Recognition of a pyrophosphokinase by a minibinder

The target was 2-amino-4-hydroxy-6-hydroxymethyldihydropteridine pyrophosphokinase from Acidobacteriota.

Target sequence: MKAVVALGSNLGDRRAHLEAGLAALRTLGAVLPSPLVMETPDESGRGPAYLNTVAMLVADETDPRRLLEALLRLELTAGRDRNAGRNAPRTLDLDLITTDGPPGIWTWDTPEDLRALGPTLSLELPHPRAFSRPFVLEPWRALSDPGECGGIIPKEKEH

Starting binder: NKEEKMIFDLLLEVFKPPIKYAKKNGQDEEAVIERAKKTIKKVSEYVDIDAEEWIKRLLEELSKV

A model of the two together, with the target as the first chain:
Amino acid sequence: MKAVVALGSNLGDRRAHLEAGLAALRTLGAVLPSPLVMETPDESGRGPAYLNTVAMLVADETDPRRLLEALLRLELTAGRDRNAGRNAPRTLDLDLITTDGPPGIWTWDTPEDLRALGPTLSLELPHPRAFSRPFVLEPWRALSDPGECGGIIPKEKEH
Amino acid sequence: NKEEKMIFDLLLEVFKPPIKYAKKNGQDEEAVIERAKKTIKKVSEYVDIDAEEWIKRLLEELSKV
Repeated sequence: MKAVVALGSNLGDRRAHLEAGLAALRTLGAVLPSPLVMETPDESGRGPAYLNTVAMLVADETDPRRLLEALLRLELTAGRDRNAGRNAPRTLDLDLITTDGPPGIWTWDTPEDLRALGPTLSLELPHPRAFSRPFVLEPWRALSDPGECGGIIPKEKEH
Repeated sequence: NKEEKMIFDLLLEVFKPPIKYAKKNGQDEEAVIERAKKTIKKVSEYVDIDAEEWIKRLLEELSKV
């Protein structure tokens, strides 16, 4: 299954957290990161700005619900905040934007190891807010049409 | 307008694969089409577009797949 996954971080070394997020996604399949990372202001006005990007994930998984569960597990592993307050900044957010499978809306019982997230999980594909978020759209466009963005590999990356 | 073109092109990238799969396998495309209509209506809540015009355009492009 090919999926577009959005990654975000607004806590600590945000680039390191995005890189760790990409490495974690590679445990689920082949990963093609977008060449574009965007910085967006924190809407609360008090936290650091977000760094946002997307990646293409090619996974053996064929059920988008199992893929969402895997993403949630990666978030929990990466995202423990020692202060644990509500509305606390997150080290890593992972969102499933779309797949090459059927679009739809799913609701199902939460697996035991994810029960802290509530009794049910839900998923809507394509993600209902993706098309109103420039920090998703711009990195996603750059991923989908890398040739249109110039098609030139920067010199500093030719090693 | 560039932003509208980008959004429309990405909508095509979302909905072409499931339509292509349904056509290739002789399966019903209706569920994918209904989701596409709902998605465009949702987009029109946040982006200033004519949902009915965009639905017409998208379905025309999907018919070519």

Every structure and every effect on binding described here was predicted by computer rather than measured.

The first step applied K5W+Y46D to the starting binder, which served as the template, the best design so far. Binder K5, in the first helix, lay near the like charge of target R141, and Y46, in the second, rested on target S132. The predicted result was probably no real difference in affinity. W5 only grazed R141, D46 stayed against S132, and binder K42 gained a salt bridge to target E124. Any relief of repulsion apparently brought no net benefit, and the template was kept.

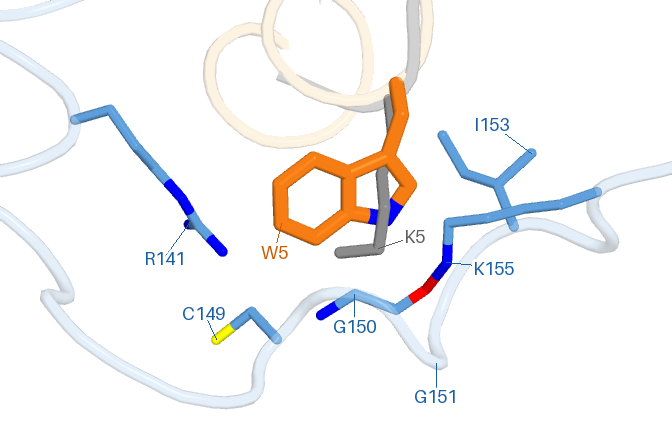
K5W near target R141, with the old binder overlaid on the new pose, the old side chain gray, the new one orange and target residues blue. The close-ups each come from a single predicted structure, whose polar contacts are dashed; some don't hold up in repeat predictions, and the text doesn't count them.

The second step was E13L+R35I. Binder E13 had hydrogen-bonded to target S144, and R35 had lain across target P103, G104 and I105. This variant was predicted to be a weaker binder than the template. L13 hardly reached the target and I35 missed I105, although the K42 salt bridge appeared again. The lost hydrogen bond, the shorter reach at position 35, or both may have been responsible.

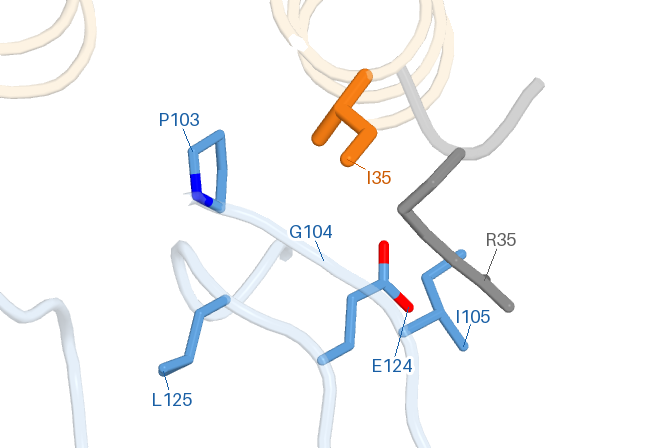
R35I beside target P103, G104 and I105.

The third step, F15W+R35L, changed the same arginine along with binder F15, which touched target P103 and P126. The prediction suggested that these edits left affinity far lower. No reliable bound pose emerged, so contacts could not explain the loss, though tryptophan may have been too bulky beside the two prolines.

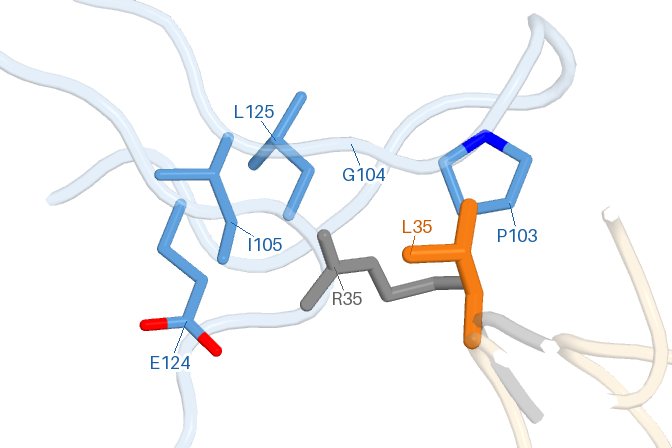
R35L with target P103, G104, I105 and E124.

In the fourth step, K2Y+R35M, binder K2 had no steady partner, while R35 covered target P103 to I105. With these edits, modelled binding became far better. Y2 lay against target R141 and hydrogen-bonded to it, M35 covered P103 and G104, and binder K42 formed a salt bridge with target E124. Tyrosine plausibly added an anchor, and flexible, uncharged methionine may have suited the largely nonpolar patch, but their contributions were not separated. The variant became the template.

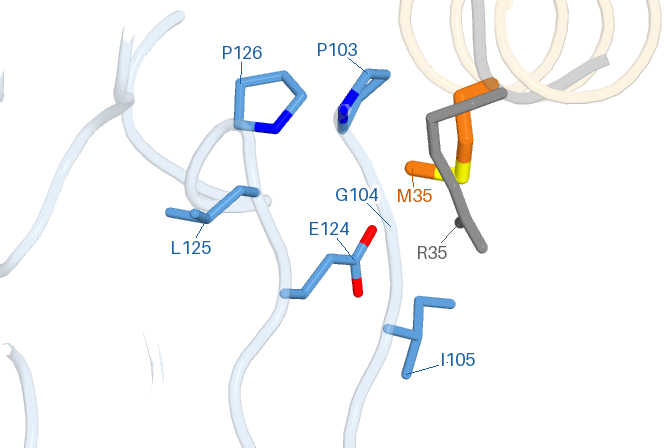
R35M among target P103 to I105 and E124 to P126.

The fifth step was F15W+K42R. Binder F15 met target P103 and P126, while K42 paired with target E124 and leaned on P128. The computed reading was a large loss in affinity. Both new residues kept those partners, but binder E13 lost a hydrogen bond to target W140. The larger side chains may have shifted the binder, though so small a change in contacts explained little.

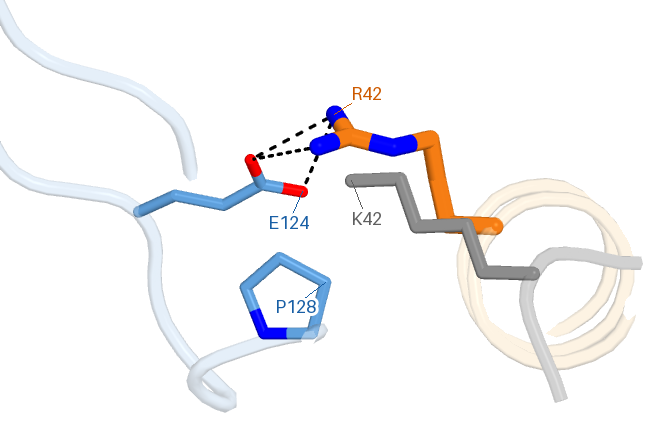
K42R beside target E124 and P128.

The sixth step, L10F+P18T+Y46A, altered three binder contacts: L10 with target L137 and W140, P18 with target P103, and Y46 with target S132. The variant was modelled as a far weaker binder than the template. It could not be placed with confidence. Crowding by the ring at position 10 was one possibility, but any of the edits could have contributed.

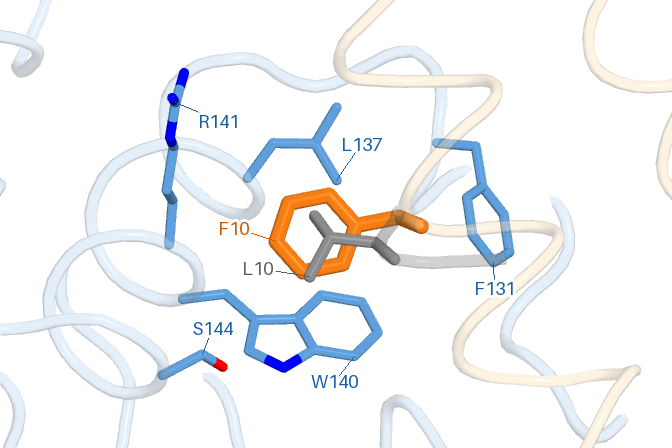
L10F among target F131, L137 and W140.

The seventh step was L10M+T39V. Binder L10 sat against target L137 and W140, and T39 against target P126 and F131. In the model, the pair appeared to leave affinity much lower. M10 and V39 kept the same neighbours, yet binder E13 lost its hydrogen bonds to target W140 and S144, and binder Y2 no longer rested on target R141. Even conservative replacements may therefore have disturbed the seating of the first helix.

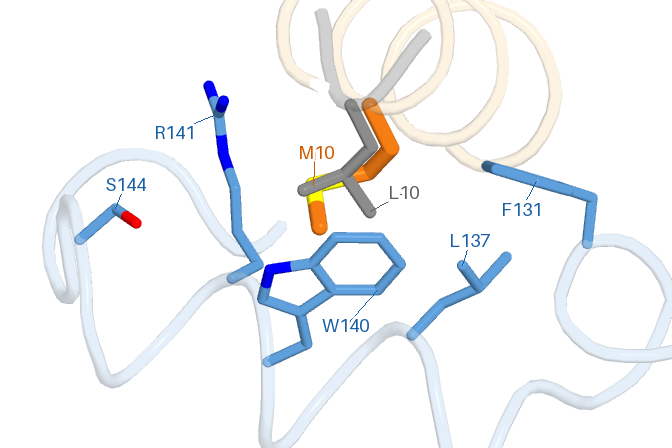
L10M near target L137, W140 and S144.

The eighth step, I7E+L11F+V43F, replaced three binder residues that surrounded target F131, with I7 also reaching target L137. Here, predicted binding became far worse. No dependable pose was found. Putting a charge and two large rings into one hydrophobic cluster probably spoiled its fit around F131.

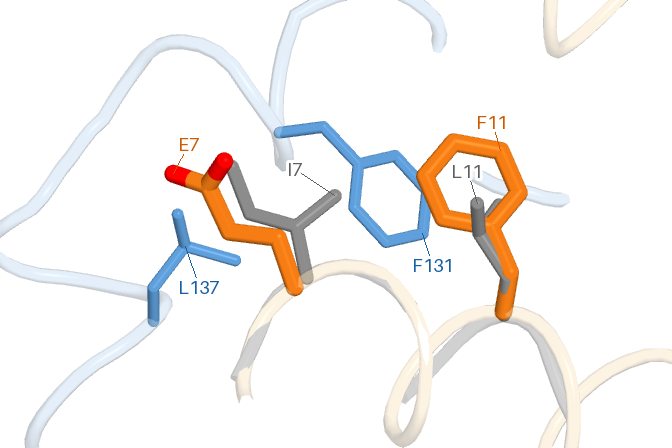
I7E and L11F near target F131 and L137, with the variant overlaid on the template's pose.

In the ninth step, E3D+M35L, binder E3 had no lasting contact, and M35 touched target P103 and G104. The calculation pointed to a large loss in affinity. The bound arrangement was again uncertain. Branched leucine may have been a poor substitute for methionine, while aspartate, which generally favors helices less than glutamate does, could also have mattered.

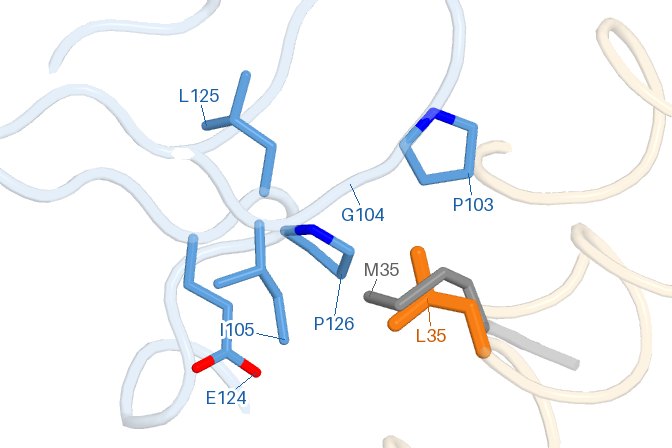
M35L beside target P103, G104 and I105.

The tenth step was M6L+K38R+Y46E. Binder M6 touched target L137, E138 and R141, K38 just brushed target I105 and E124, and Y46 lay on target S132. This variant was predicted to bind more strongly than the template. L6 kept L137 and R141, R38 settled against I105 and formed a salt bridge with E124, and E46 hydrogen-bonded to S132. Binder Y2 shifted its packing from target R141 to E138, and binder E13 lost its bond to target W140. The new polar contacts were a plausible source of the gain, though no edit was tested alone. All three entered the template.

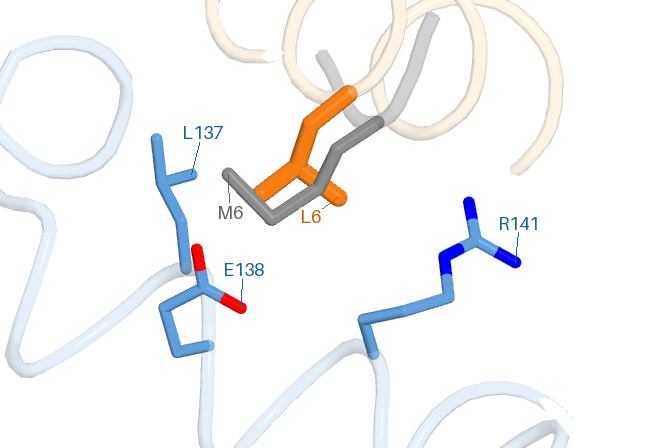
M6L against target L137, E138 and R141.

The eleventh step was M35K+K42H. Binder M35 now spanned target P103, G104 and I105, and K42 rested on target P128. These edits seemed to leave computed affinity much lower. K35 gained a salt bridge to target E124 but left I105, H42 stayed on P128, and binder T39 lost target P126. The added charge may have competed with binder R38 for E124 without repaying the cost of its partial burial.

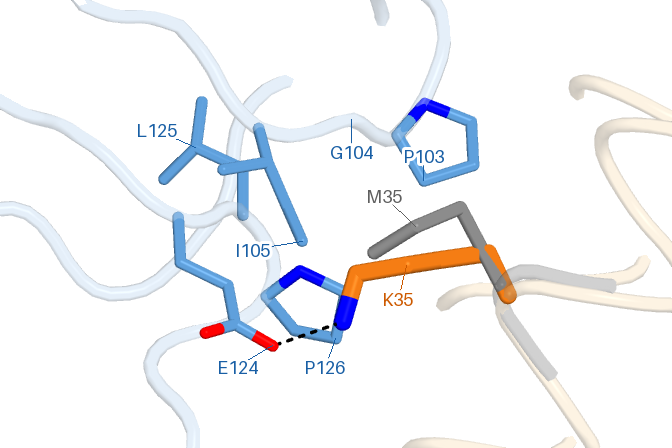
M35K with target P103, I105, E124 and P126.

The twelfth step, L10A+P18N+M35F, changed binder L10 on target L137 and W140, P18 on target P103, and M35 on target P103 to I105. For this combination, predicted binding got worse. A10 touched target F131 instead, N18 hydrogen-bonded to the backbone of target T99 and G101, and F35 added target P126. Binder I7 lost F131 and binder T39 lost P126. Rearranged hydrophobic packing may have outweighed the new hydrogen bonds.

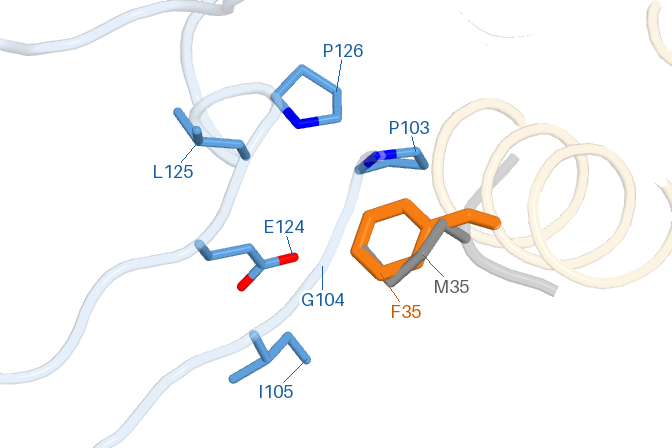
M35F beside target P103, G104, I105 and P126.

The thirteenth step was P18V+M35Y+T39M. Binder P18 and M35 shared target P103, while T39 met target P126 and F131. The likely effect, as modelled, was a large drop in affinity. Y35 hydrogen-bonded to target E124 and the backbone of G104 and L125, M39 added target P128, and V18 kept P103, but binder V32 lost it. Two larger side chains may have displaced the second helix despite the extra bonds.

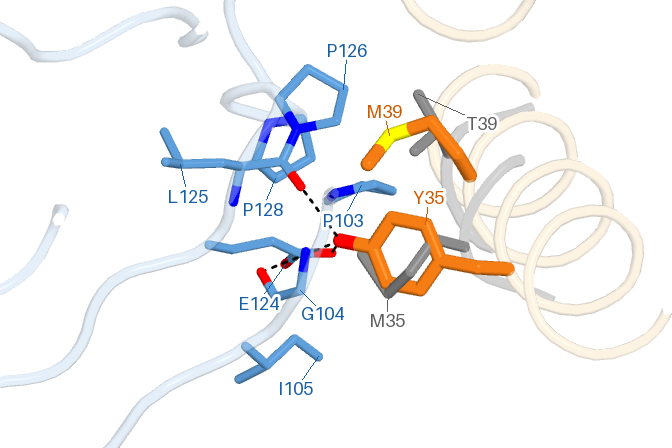
M35Y and T39M near target G104, E124, L125 and P128.

In the fourteenth step, L6M+L11F, binder L6 had touched target L137 and R141, and L11 target F131. The variant was computed to be a much weaker binder than the template. M6 added target E138 and F11 remained on F131, but binder Y2 lost its hold on E138 and binder L10 left L137. Since methionine had occupied position 6 in earlier templates, the bulk of F11 was the likelier cause.

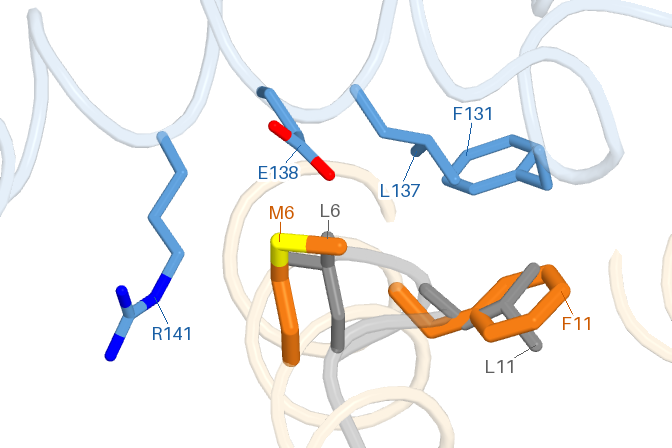
L6M and L11F with target F131, L137, E138 and R141.

The fifteenth step, L10I+M35R, replaced the binder's leucine on target L137 and W140 and its methionine on target P103 to I105. It appeared from the prediction that affinity ended far lower. Both positions kept their partners and I10 added target F131, but binder V14, R38 and T39 lost target T98, I105 and P126, respectively. Branching near the backbone at position 10, or a positive charge beside R38, may have unsettled the fit.

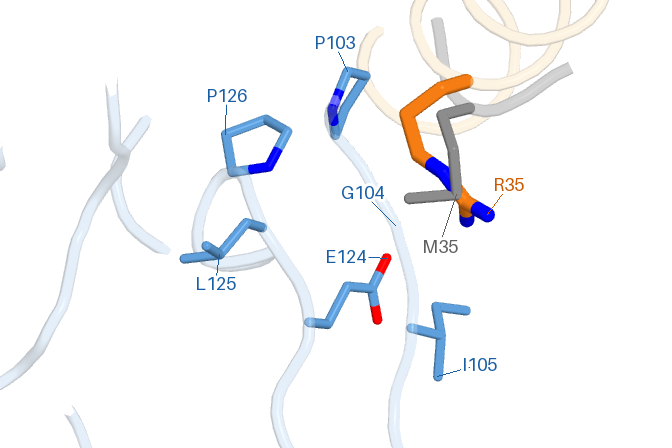
M35R among target P103, I105, E124 and P126.

The sixteenth step was Y2R+V14A. Binder Y2 hydrogen-bonded to target E138, and V14 touched target T98, P126 and W140. With this pair, modelled binding stayed about where it was. R2 formed a salt bridge with E138, A14 lay against target F131 and W140, and binder P17 reached target D100. The edits may have been individually neutral or may have offset each other, and the template did not change.

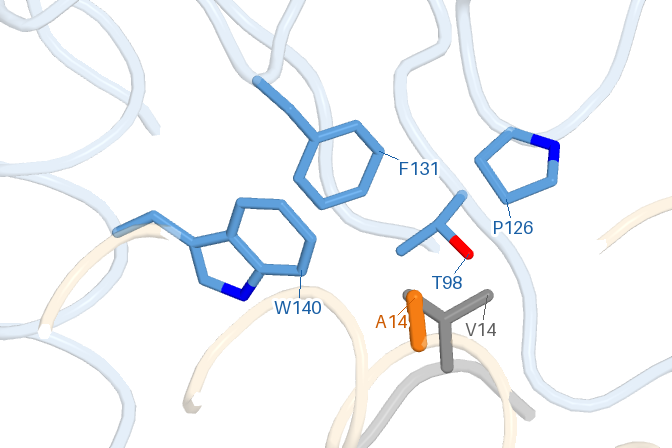
V14A among target T98, P126, F131 and W140.

The seventeenth step, L11F+M35R, changed binder L11 on target F131 and M35 on target P103 to I105. The prediction was a large loss in affinity. The new residues kept those contacts and R35 added a salt bridge to target E124, but binder Y2 and T39 lost their packing against target E138 and P126. Both edits had appeared in earlier losses, so excess bulk and misplaced charge both remained plausible causes.

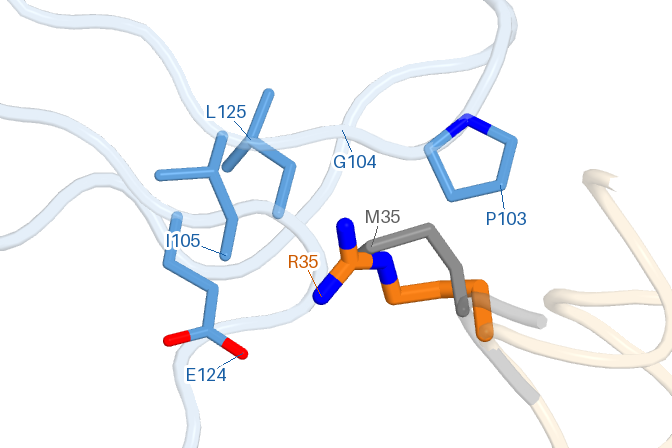
M35R beside target P103, G104, I105 and E124.

The eighteenth step was V14A+P18N. Binder V14 sat among target T98, P126 and W140, and P18 on target P103. This variant was predicted to be a stronger binder than the template. A14 met target F131 and W140, while N18 kept P103 and hydrogen-bonded to the backbone of target T99 and G101. Binder P17 and Y21 gained target D100 and G101, although binder I7, F15 and T39 each lost a contact. Neither edit had brought a gain in its earlier combination, so the smaller alanine may have helped the asparagine settle against the loop. Both were carried into the template.

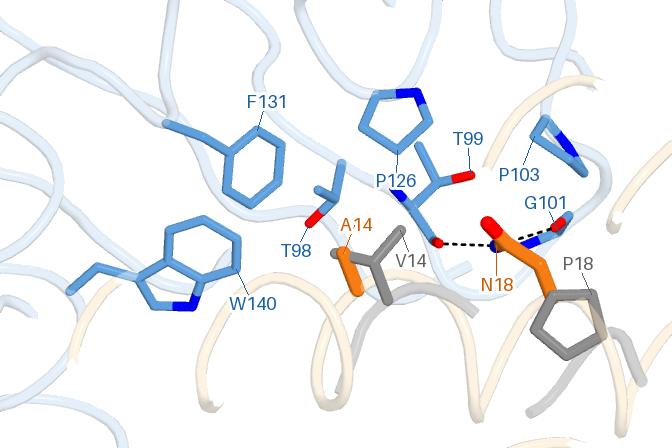
V14A and P18N with target T99, G101, P103, F131 and W140.

In the nineteenth step, K5E+L10A, binder K5 had no stable contact, and L10 lay on target L137 and W140. The edits seemed to leave predicted affinity about where it was. E5 found no partner, and A10 touched target F131 and W140. Binder I7, E13 and A14 gained target L137, W140 and P126, respectively, while E13 lost its bond to target S144. Neighbours may have made up for the smaller side chain, and the template was retained.

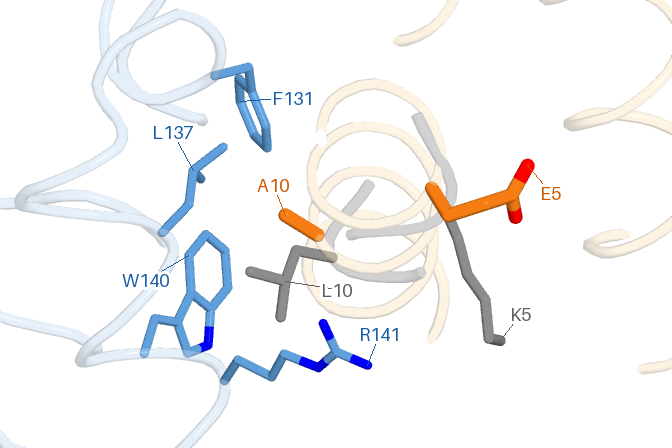
L10A and K5E near target F131, L137, W140 and R141.

The best design overall came from the eighteenth step and carried K2Y+M6L+V14A+P18N+R35M+K38R+Y46E. It was predicted to bind far better than the starting binder, with a confidently modelled interface.

Final binder: NYEEKLIFDLLLEAFKPNIKYAKKNGQDEEAVIEMAKRTIKKVSEEVDIDAEEWIKRLLEELSKV

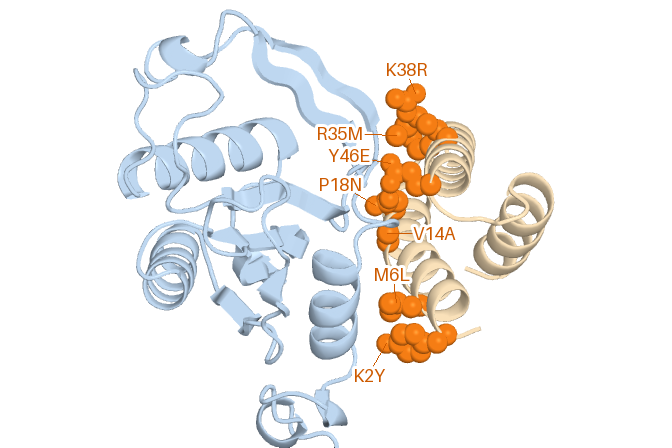
The whole final complex, with the target pale blue, the binder pale orange and the side chains that differ from the start as orange spheres.

The predictions favored a binder whose first helix presented modestly sized nonpolar side chains, L6, L10, L11 and A14, to target F131, L137 and W140, with binder F15 on target P126. Hydrogen bonds bordered this core, from binder Y2 to target E138 and R141, E13 to target S144, and N18 to the target backbone at T99 and G101. On the binder's second helix, they favored flexible, uncharged M35 across target P103 to I105, small T39 on target F131, positive R38 at target E124, K42 on target P128, and polar E46 at target S132.

Because edits always came in groups, the cautions were inferences. The predictions disfavored larger rings at binder positions 11 and 15, and every variant that replaced M35. Phenylalanine, methionine and isoleucine at position 10 each accompanied large losses, whereas alanine was tolerated in one setting. Extra hydrogen bonds or salt bridges did not by themselves improve predicted binding, least of all when they came with added bulk or charge at position 35.